The target is a DUF4488 domain-containing protein from Chitinophagaceae: MKRLVIHGFLLLASVTYGYNAGAQKIKISAKNFEGMWQVSMQKNMLKGINGTNDKFTPPRNRDFKVFDANGNFMHFFYMNDRYVQLSRGKIKITSDSTYTEELDKHIGVPPSVKEGHVVFKFLDDDTFLMNWTLNGANGEEIYERVK

The starting antibody Fv, numbered sequentially along each chain, is: VH: QVQLQESGAELVRPGASVKLSCKASGYTFTSRLINWVKQRPGQGLEWIGNINPINGNTNYNQKFKDKATLTVDKSSNTAYIQLSSPTSEDSAVYYCTRLGLYFDYWGQGTTLTVSA VL: DIQLTQSPALMSASPGEKVTMTCSASSSVVALYWYQQKPRSSPKPWIYLASKLVSGVPARFSGSGSGTSYSLTISSMEAEDAATYYCQQSLISSSTFGGGTKLELK

Folding the sequences together gives this model.
């Protein structure tokens, strides 16, 4: 899915509203994320296991995130011939560069942690950057659409 | 309308810690990272770091890791940069800017002068 | 830690001339941007993702490149284009600016 008319929509929104309300338009939706994505590069992903990693490197294990059209997601690794679900839940898009993750299940954090925070930047329809924060941990990943 | 209003010019002595502010309005403050950029007189732009207003999480340029501390106050929609032990090398304009698809909105910059 | 080298540091052009400036990276860049800055003003976003114009940027501007080599081109210089141009590599968690190309009206 392409993010078309970003410039035109912003201009149109400014003209259409002609006031202070135009700054609230969000062009990105859950549909932009729909599909299966794999991590091509990462840093700080396994803070407790690998310590701080200041470099982008290919992931040690294959790391996947799958979204449906409504923003429901599952995040998992493939390692040792097994799939390991890390989290699942639903995203709520908060801007053209941010969403929150409302978690149903997450390993490695207390059950009381219900929400993750994501800053994203699409480079094209099939590549995006993700800077995530969950339970005090922070990392960045480059996701590429599978296929 | 999105606006980033920076604090006024500062003149400080060497070693006297200083804290500059960037007040955001016209959008949900916690939805976007705030980045800080340094520009010395007649010179180029240097990225200092950023802060996620949701949780205070920071990323720093290694050059500034021991010089700058970024914080936010969500209740006042304000981001801060504190400079420790300023020297003449810290005399510059400091910009705050918001992360959208790019650095889409910039403050007007705060001039910091560290006296000789 | 990607370093960006802009060339030339300083250049002049007459009205109507084609202008090309370059940005070279020490290693492959994921995302590259350009900003325009005039004296006593904040930088303005100009080109994003190497080649896309920010809204309001005149069509005479273009950007190109991939990997380690990028350029900004003005097809026909106008007086208002005199400014300093910075390239930027940016991830969410890190960013680097080039040293700038100052473009003067001849």
């Amino acid at each position: 899915m392409k993010r078309l008319v970003i410039h035109g929509f912003l201009l149109l929104a400014s003209v259409t509203y002609g006031y202070n309300a135009g700054a609230q338009k969000i062009k990105i939706s859950a549909k932009n994320f729909e599909g299966m994505w794999q991590v091509s590069m990462q840093k700080n992903m396994l803070k407790g296991i690998n310590g701080t990693n200041d470099k982008f490197t290919p992931p040690r294990n294959r790391d996947f995130k799958v979204f449906d059209a409504n923003g429901n997601f599952m995040h998992f690794f493939y390692m040792n011939d097994r799939y390991v679900q890390l989290s699942r839940g639903k995203i709520k898009i908060t801007s053209d560069s941010t969403y929150t993750e409302e978690l149903d299940k997450h390993i490695g954090v207390p059950p009381s942690v219900k929400e993750g925070h994501v800053v994203f930047k699409f480079l094209d329809d099939d590549t995006f950057l993700m800077n995530w924060t969950l339970n005090g941990a922070n990392g960045e990943e480059i996701y590429e659409r599978v296929k | 309308q999105v606006q980033l209003q920076e604090s006024g010019a500062e003149l400080v002595r060497p070693g006297a810690s200083v804290k500059l502010s960037c007040k955001a309005s016209g959008y949900t403050f916690t939805s976007r990272l705030i980045n800080w950029v340094k520009q010395r007189p007649g010179q180029g732009l240097e990225w200092i770091g950023n802060i996620n207003p949701i949780n205070g999480n920071t990323n720093y340029n290694q050059k500034f890791k021991d010089k700058a501390t970024l914080t936010v106050d969500k209740s006042s929609n304000t981001a801060y940069i504190q400079l420790s032990s300023p020297t003449s090398e810290d005399s510059a304009v400091y910009y705050c800017t918001r992360l959208g698809l790019y650095f889409d909105y910039w403050g007007q910059g705060t001039t910091l002068t560290v006296s000789a | 830690d990607i370093q960006l080298t802009q060339s030339p540091a300083l250049m002049s052009a007459s009205p109507g001339e084609k202008v090309t400036m370059t940005c070279s990276a020490s290693s492959s860049v994921v995302a590259l941007y350009w900003y325009q800055q005039k004296p006593r003003s904040s930088p303005k976003p100009w080109i994003y993702l190497a080649s896309k114009l920010v809204s309001g940027v005149p069509a005479r501007f273009s950007g190109s490149g991939s990997g380690t080599s990028y350029s900004l081109t003005i097809s026909s210089m106008e007086a208002e284009d005199a400014a300093t141009y910075y390239c930027q590599q940016s991830l969410i968690s890190s960013s680097t600016f080039g040293g700038g190309t100052k473009l003067e009206l001849k």

All structures and outcomes here come from computation, not from an assay.

Light I92 in CDR-L3 nestles against target V119 to K121, L129 to N131, and E140, with a backbone hydrogen bond to E140. Does light I92W sacrifice binding strength?

Result: Yes, predicted strength falls sharply, and the starting design remains the current lead. No reliable pose emerges, probably because tryptophan is too large for this closely surrounded spot.

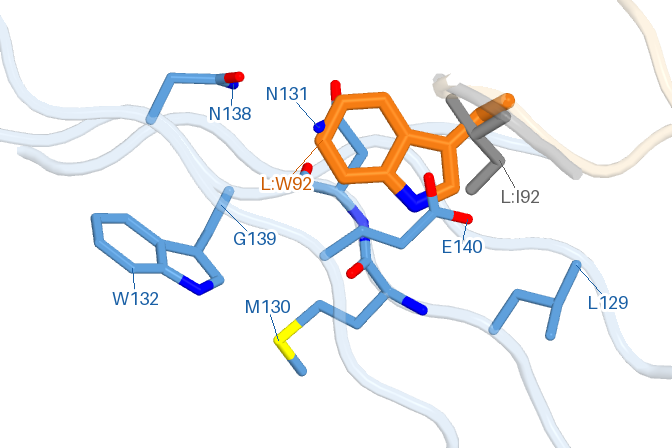
Light I92W overlaid on the earlier pose, with the old side chain gray, the new one orange, and target residues including L129, N131 and E140 blue. In every panel, a dashed line is a polar contact in that particular model; the description keeps to bonds found in a majority of the models.

Light S93 hydrogen-bonds to target K43 and E140. If we make light S93D, do we lose affinity?

Result: Yes, predicted affinity drops steeply, and the pose becomes uncertain. Aspartate cannot donate a hydrogen bond as serine does, and its charge likely repels target E140.

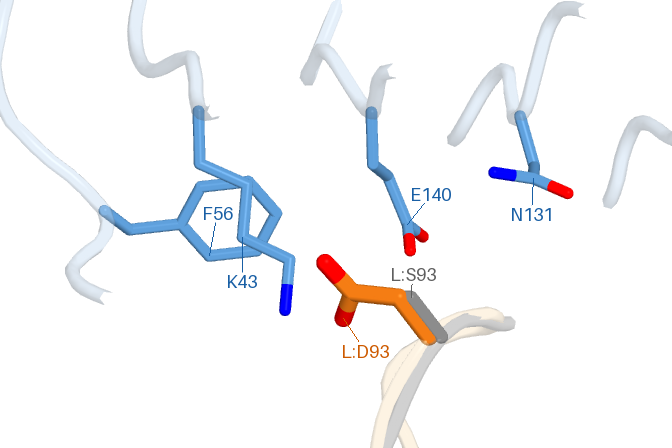
Light S93D overlaid on the earlier pose, near target K43 and E140.

Heavy N59 in CDR-H2 only grazes target N131 and N138. What's the binding outcome of heavy N59L?

Result: No meaningful shift is predicted, so the mutation is left behind. Leucine grazes the same pair, while light S90 gains a backbone hydrogen bond to target K121. Heavy 59 seems too peripheral to matter much.

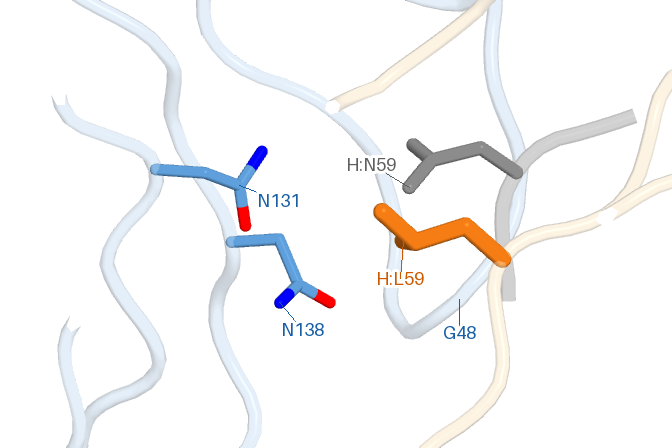
Heavy N59L beside target N131 and N138.

Heavy G100 in CDR-H3 lightly contacts target S97 and K121. What's your call on heavy G100I: keep, cut, or indifferent?

Result: Cut; modelled binding is far worse, with no dependable pose. The loop may need glycine's flexibility, or may lack room for a branched side chain.

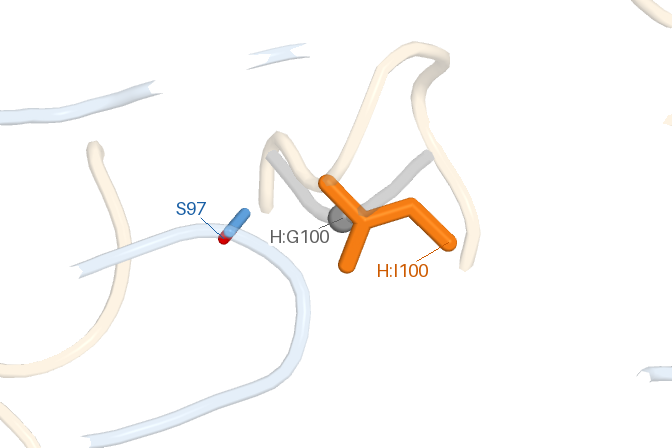
Heavy G100I overlaid on the earlier pose, near target S97.

Light Y33 in CDR-L1 just brushes target K121. Does light Y33S hurt or help binding?

Result: Neither, by prediction, so tyrosine stays. Serine makes no lasting contact, but the pose shifts: light V30 settles against target L123, and light S90 gains a backbone hydrogen bond to target K121. The ring appears dispensable in this design.

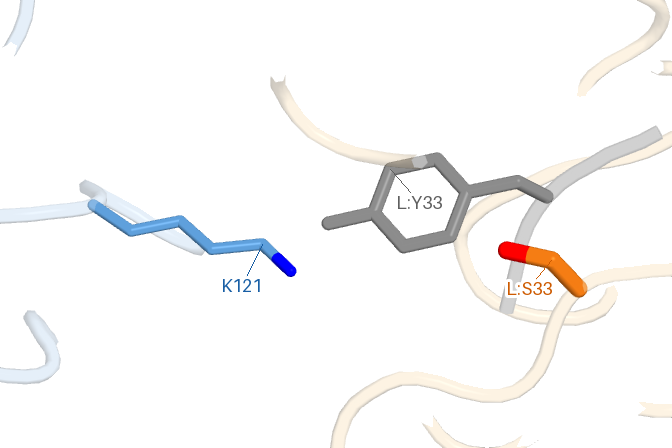
Light Y33S beside target K121.

Heavy R32 in CDR-H1 hydrogen-bonds to target S95. If we swap in heavy R32D, does the binder hold on any differently?

Result: Yes, its predicted hold is far weaker, and it cannot be placed reliably. A negative charge is plausibly unwelcome near target D96.

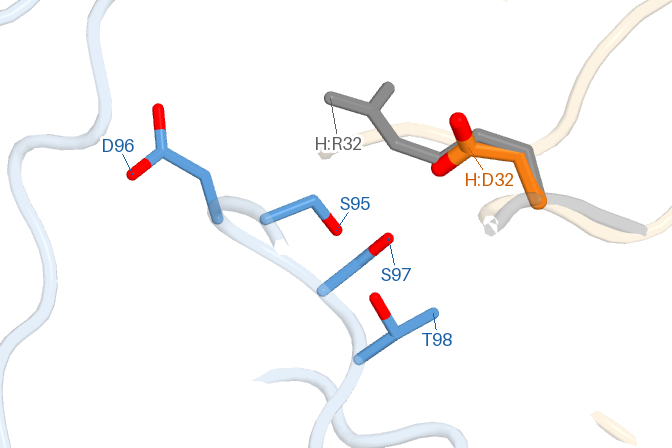
Heavy R32D overlaid on the earlier pose, near target S95 and D96.

Light A31 in CDR-L1 makes slight contact with target L123. Does light A31F sacrifice binding strength?

Result: Yes, a large loss is predicted, with no convincing pose. Phenylalanine suits leucine chemically, but its ring may not fit here.

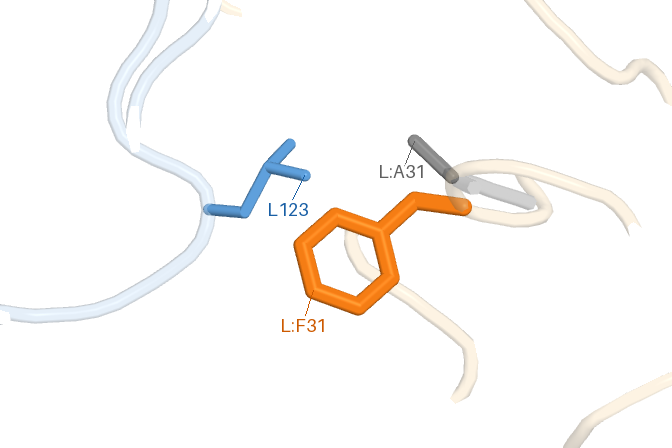
Light A31F overlaid on the earlier pose, near target L123.

Return to light Y33 and its faint contact with target K121. If we make light Y33P, do we lose affinity?

Result: Yes, computed affinity falls a long way, and the pose is in doubt. Since serine is tolerated, the likely culprit is proline itself, which constrains the backbone and removes its amide hydrogen.

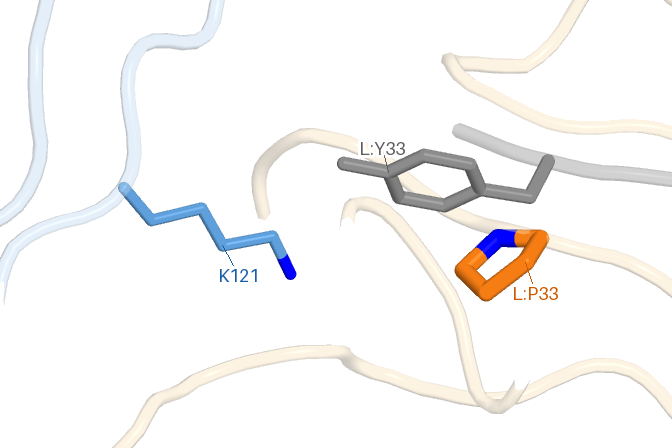
Light Y33P beside target K121.

Light I92 lies across the target strands carrying V119, N131 and E140. What's the binding outcome of light I92Y?

Result: A large predicted reduction, without a trustworthy pose. Tyrosine fares like tryptophan, suggesting that this site accommodates a compact aliphatic group but not a bulky ring.

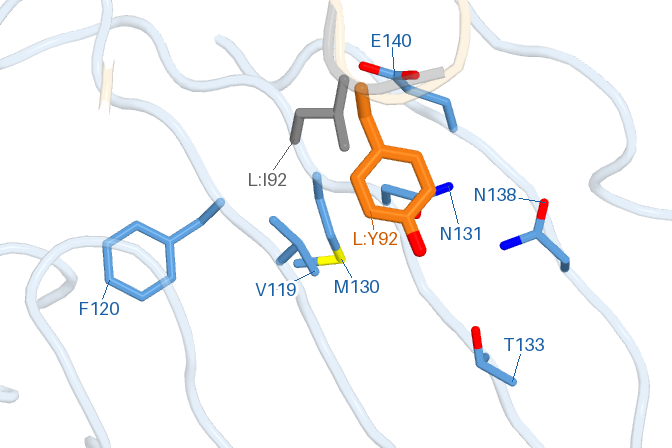
Light I92Y overlaid on the earlier pose, near target V119, N131 and E140.

Light L91 in CDR-L3 rests against target F56 and L129. Your call on light L91K: keep, cut, or indifferent?

Result: Cut; predicted binding worsens greatly, and no clear pose remains. Lysine probably pays a penalty for bringing charge onto a hydrophobic patch near target K121.

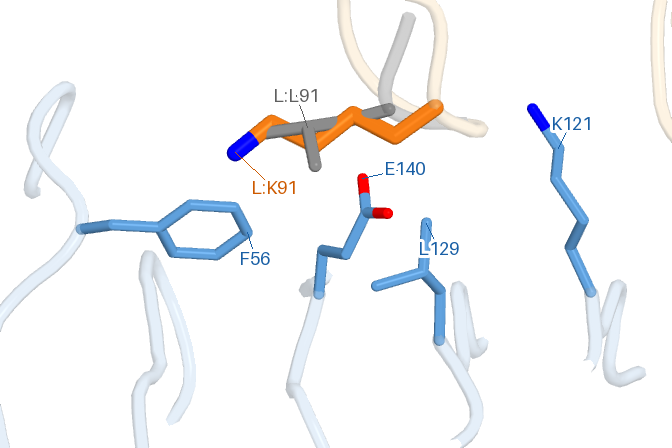
Light L91K overlaid on the earlier pose, near target F56, K121 and L129.

Heavy L101 in CDR-H3 skims target D96 and K121. Does heavy L101R hurt or help?

Result: Neither; expected binding is about the same, and the starting design is still the current lead. The pose shifts, and arginine brushes target I26, K121, F122 and L123, apparently trading one set of marginal contacts for another.

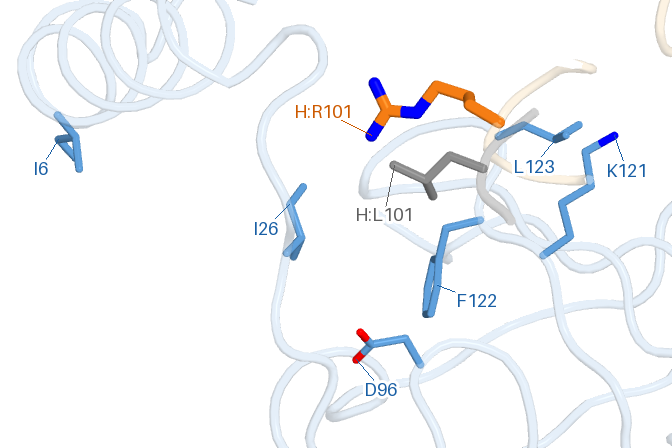
Heavy L101R near target I26, D96 and K121 to L123.

Consider again heavy R32, hydrogen-bonded to target S95. If we swap in heavy R32Y, does the binder hold on any differently?

Result: Yes, it is predicted to hold on better, and this design becomes the current lead. Tyrosine lies against target S95 and hydrogen-bonds to target Q24. Elsewhere, heavy S31 now meets target T94, heavy L101 meets target I28, and heavy L99 gains a backbone hydrogen bond to target S97. A neutral ring with a polar tip may seat both heavy loops more snugly on this polar stretch.

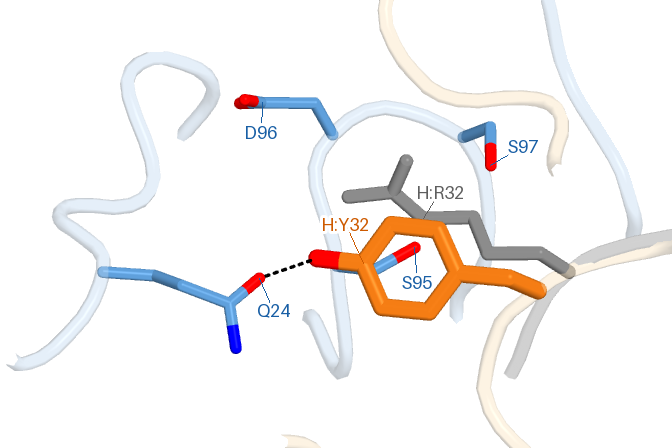
Heavy R32Y beside target Q24 and S95.

With heavy R32Y in place, light Y33 presses against target K121 and hydrogen-bonds to it. Does light Y33P sacrifice binding strength in this setting?

Result: Yes, much of the predicted strength goes, and the current lead stands. No reliable pose forms. Proline presumably disturbs the backbone as before, and now also removes a contributing side chain.

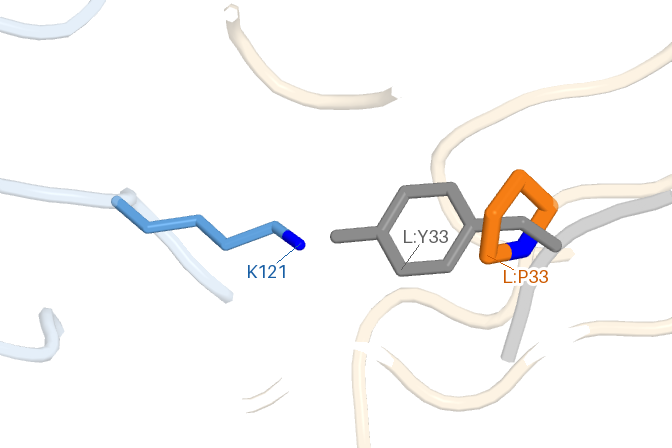
Light Y33P overlaid on the earlier pose, near target K121.

Light S90 in CDR-L3 hydrogen-bonds to target K121 through both backbone and side chain. If we make light S90D, do we lose affinity?

Result: No, we gain predicted affinity, and the mutation joins heavy R32Y in the current lead. Aspartate sits against target K121 and forms a salt bridge, while heavy S31 gains a hydrogen bond to the backbone of target T94. There are costs: light L91 loses its packing with target F56, and light I92 loses its packing with target M130 and its backbone bond to target E140. The charge pairing seems to outweigh them.

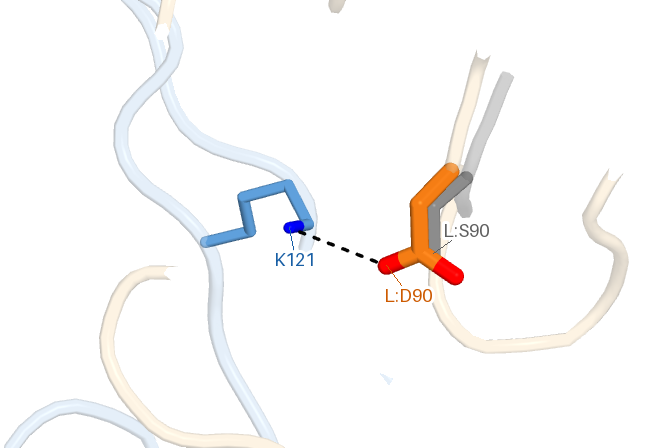
Light S90D beside target K121.

The best design, heavy R32Y + light S90D, has a confidently modelled interface and is predicted to bind far better than the start: VH: QVQLQESGAELVRPGASVKLSCKASGYTFTSYLINWVKQRPGQGLEWIGNINPINGNTNYNQKFKDKATLTVDKSSNTAYIQLSSPTSEDSAVYYCTRLGLYFDYWGQGTTLTVSA VL: DIQLTQSPALMSASPGEKVTMTCSASSSVVALYWYQQKPRSSPKPWIYLASKLVSGVPARFSGSGSGTSYSLTISSMEAEDAATYYCQQDLISSSTFGGGTKLELK

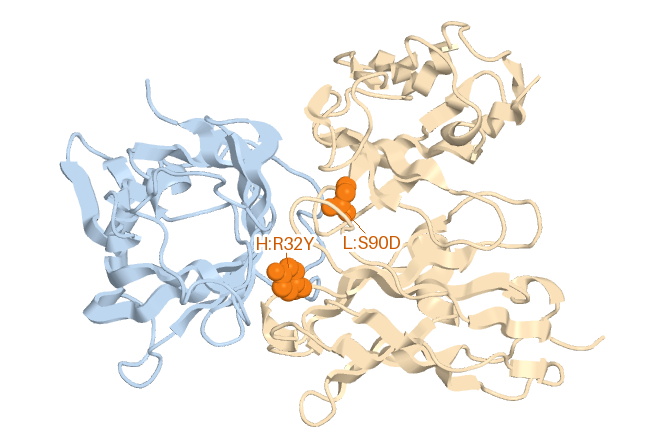
The final complex, with the target pale blue, the binder pale orange, and heavy Y32 and light D90 as orange spheres.

What does this target want from a binder? The predictions favor surrounding target K121 with an acid at light 90, a compact hydrophobic isoleucine at light 92, and a hydrogen bond from light Y33. They also favor a hydroxyl at light 93 for target E140. Along target T94 to T98, they prefer tyrosine at heavy 32, supported by hydrogen bonds from heavy S31 and the backbone of heavy L99. Aliphatic side chains complete the interface: light L91 on target L129, light V30 and L49 on target L123, heavy L33 on target V119, heavy I54 on target H117, and heavy L101 on target I28.

The predictions disfavor large rings at light 31 and 92, isoleucine in place of heavy G100, proline at light 33, and lysine at light 91. Charge appears to need the proper partner: aspartate is favored at light 90, facing a target lysine, and disfavored at light 93 and heavy 32, near the target's own acids.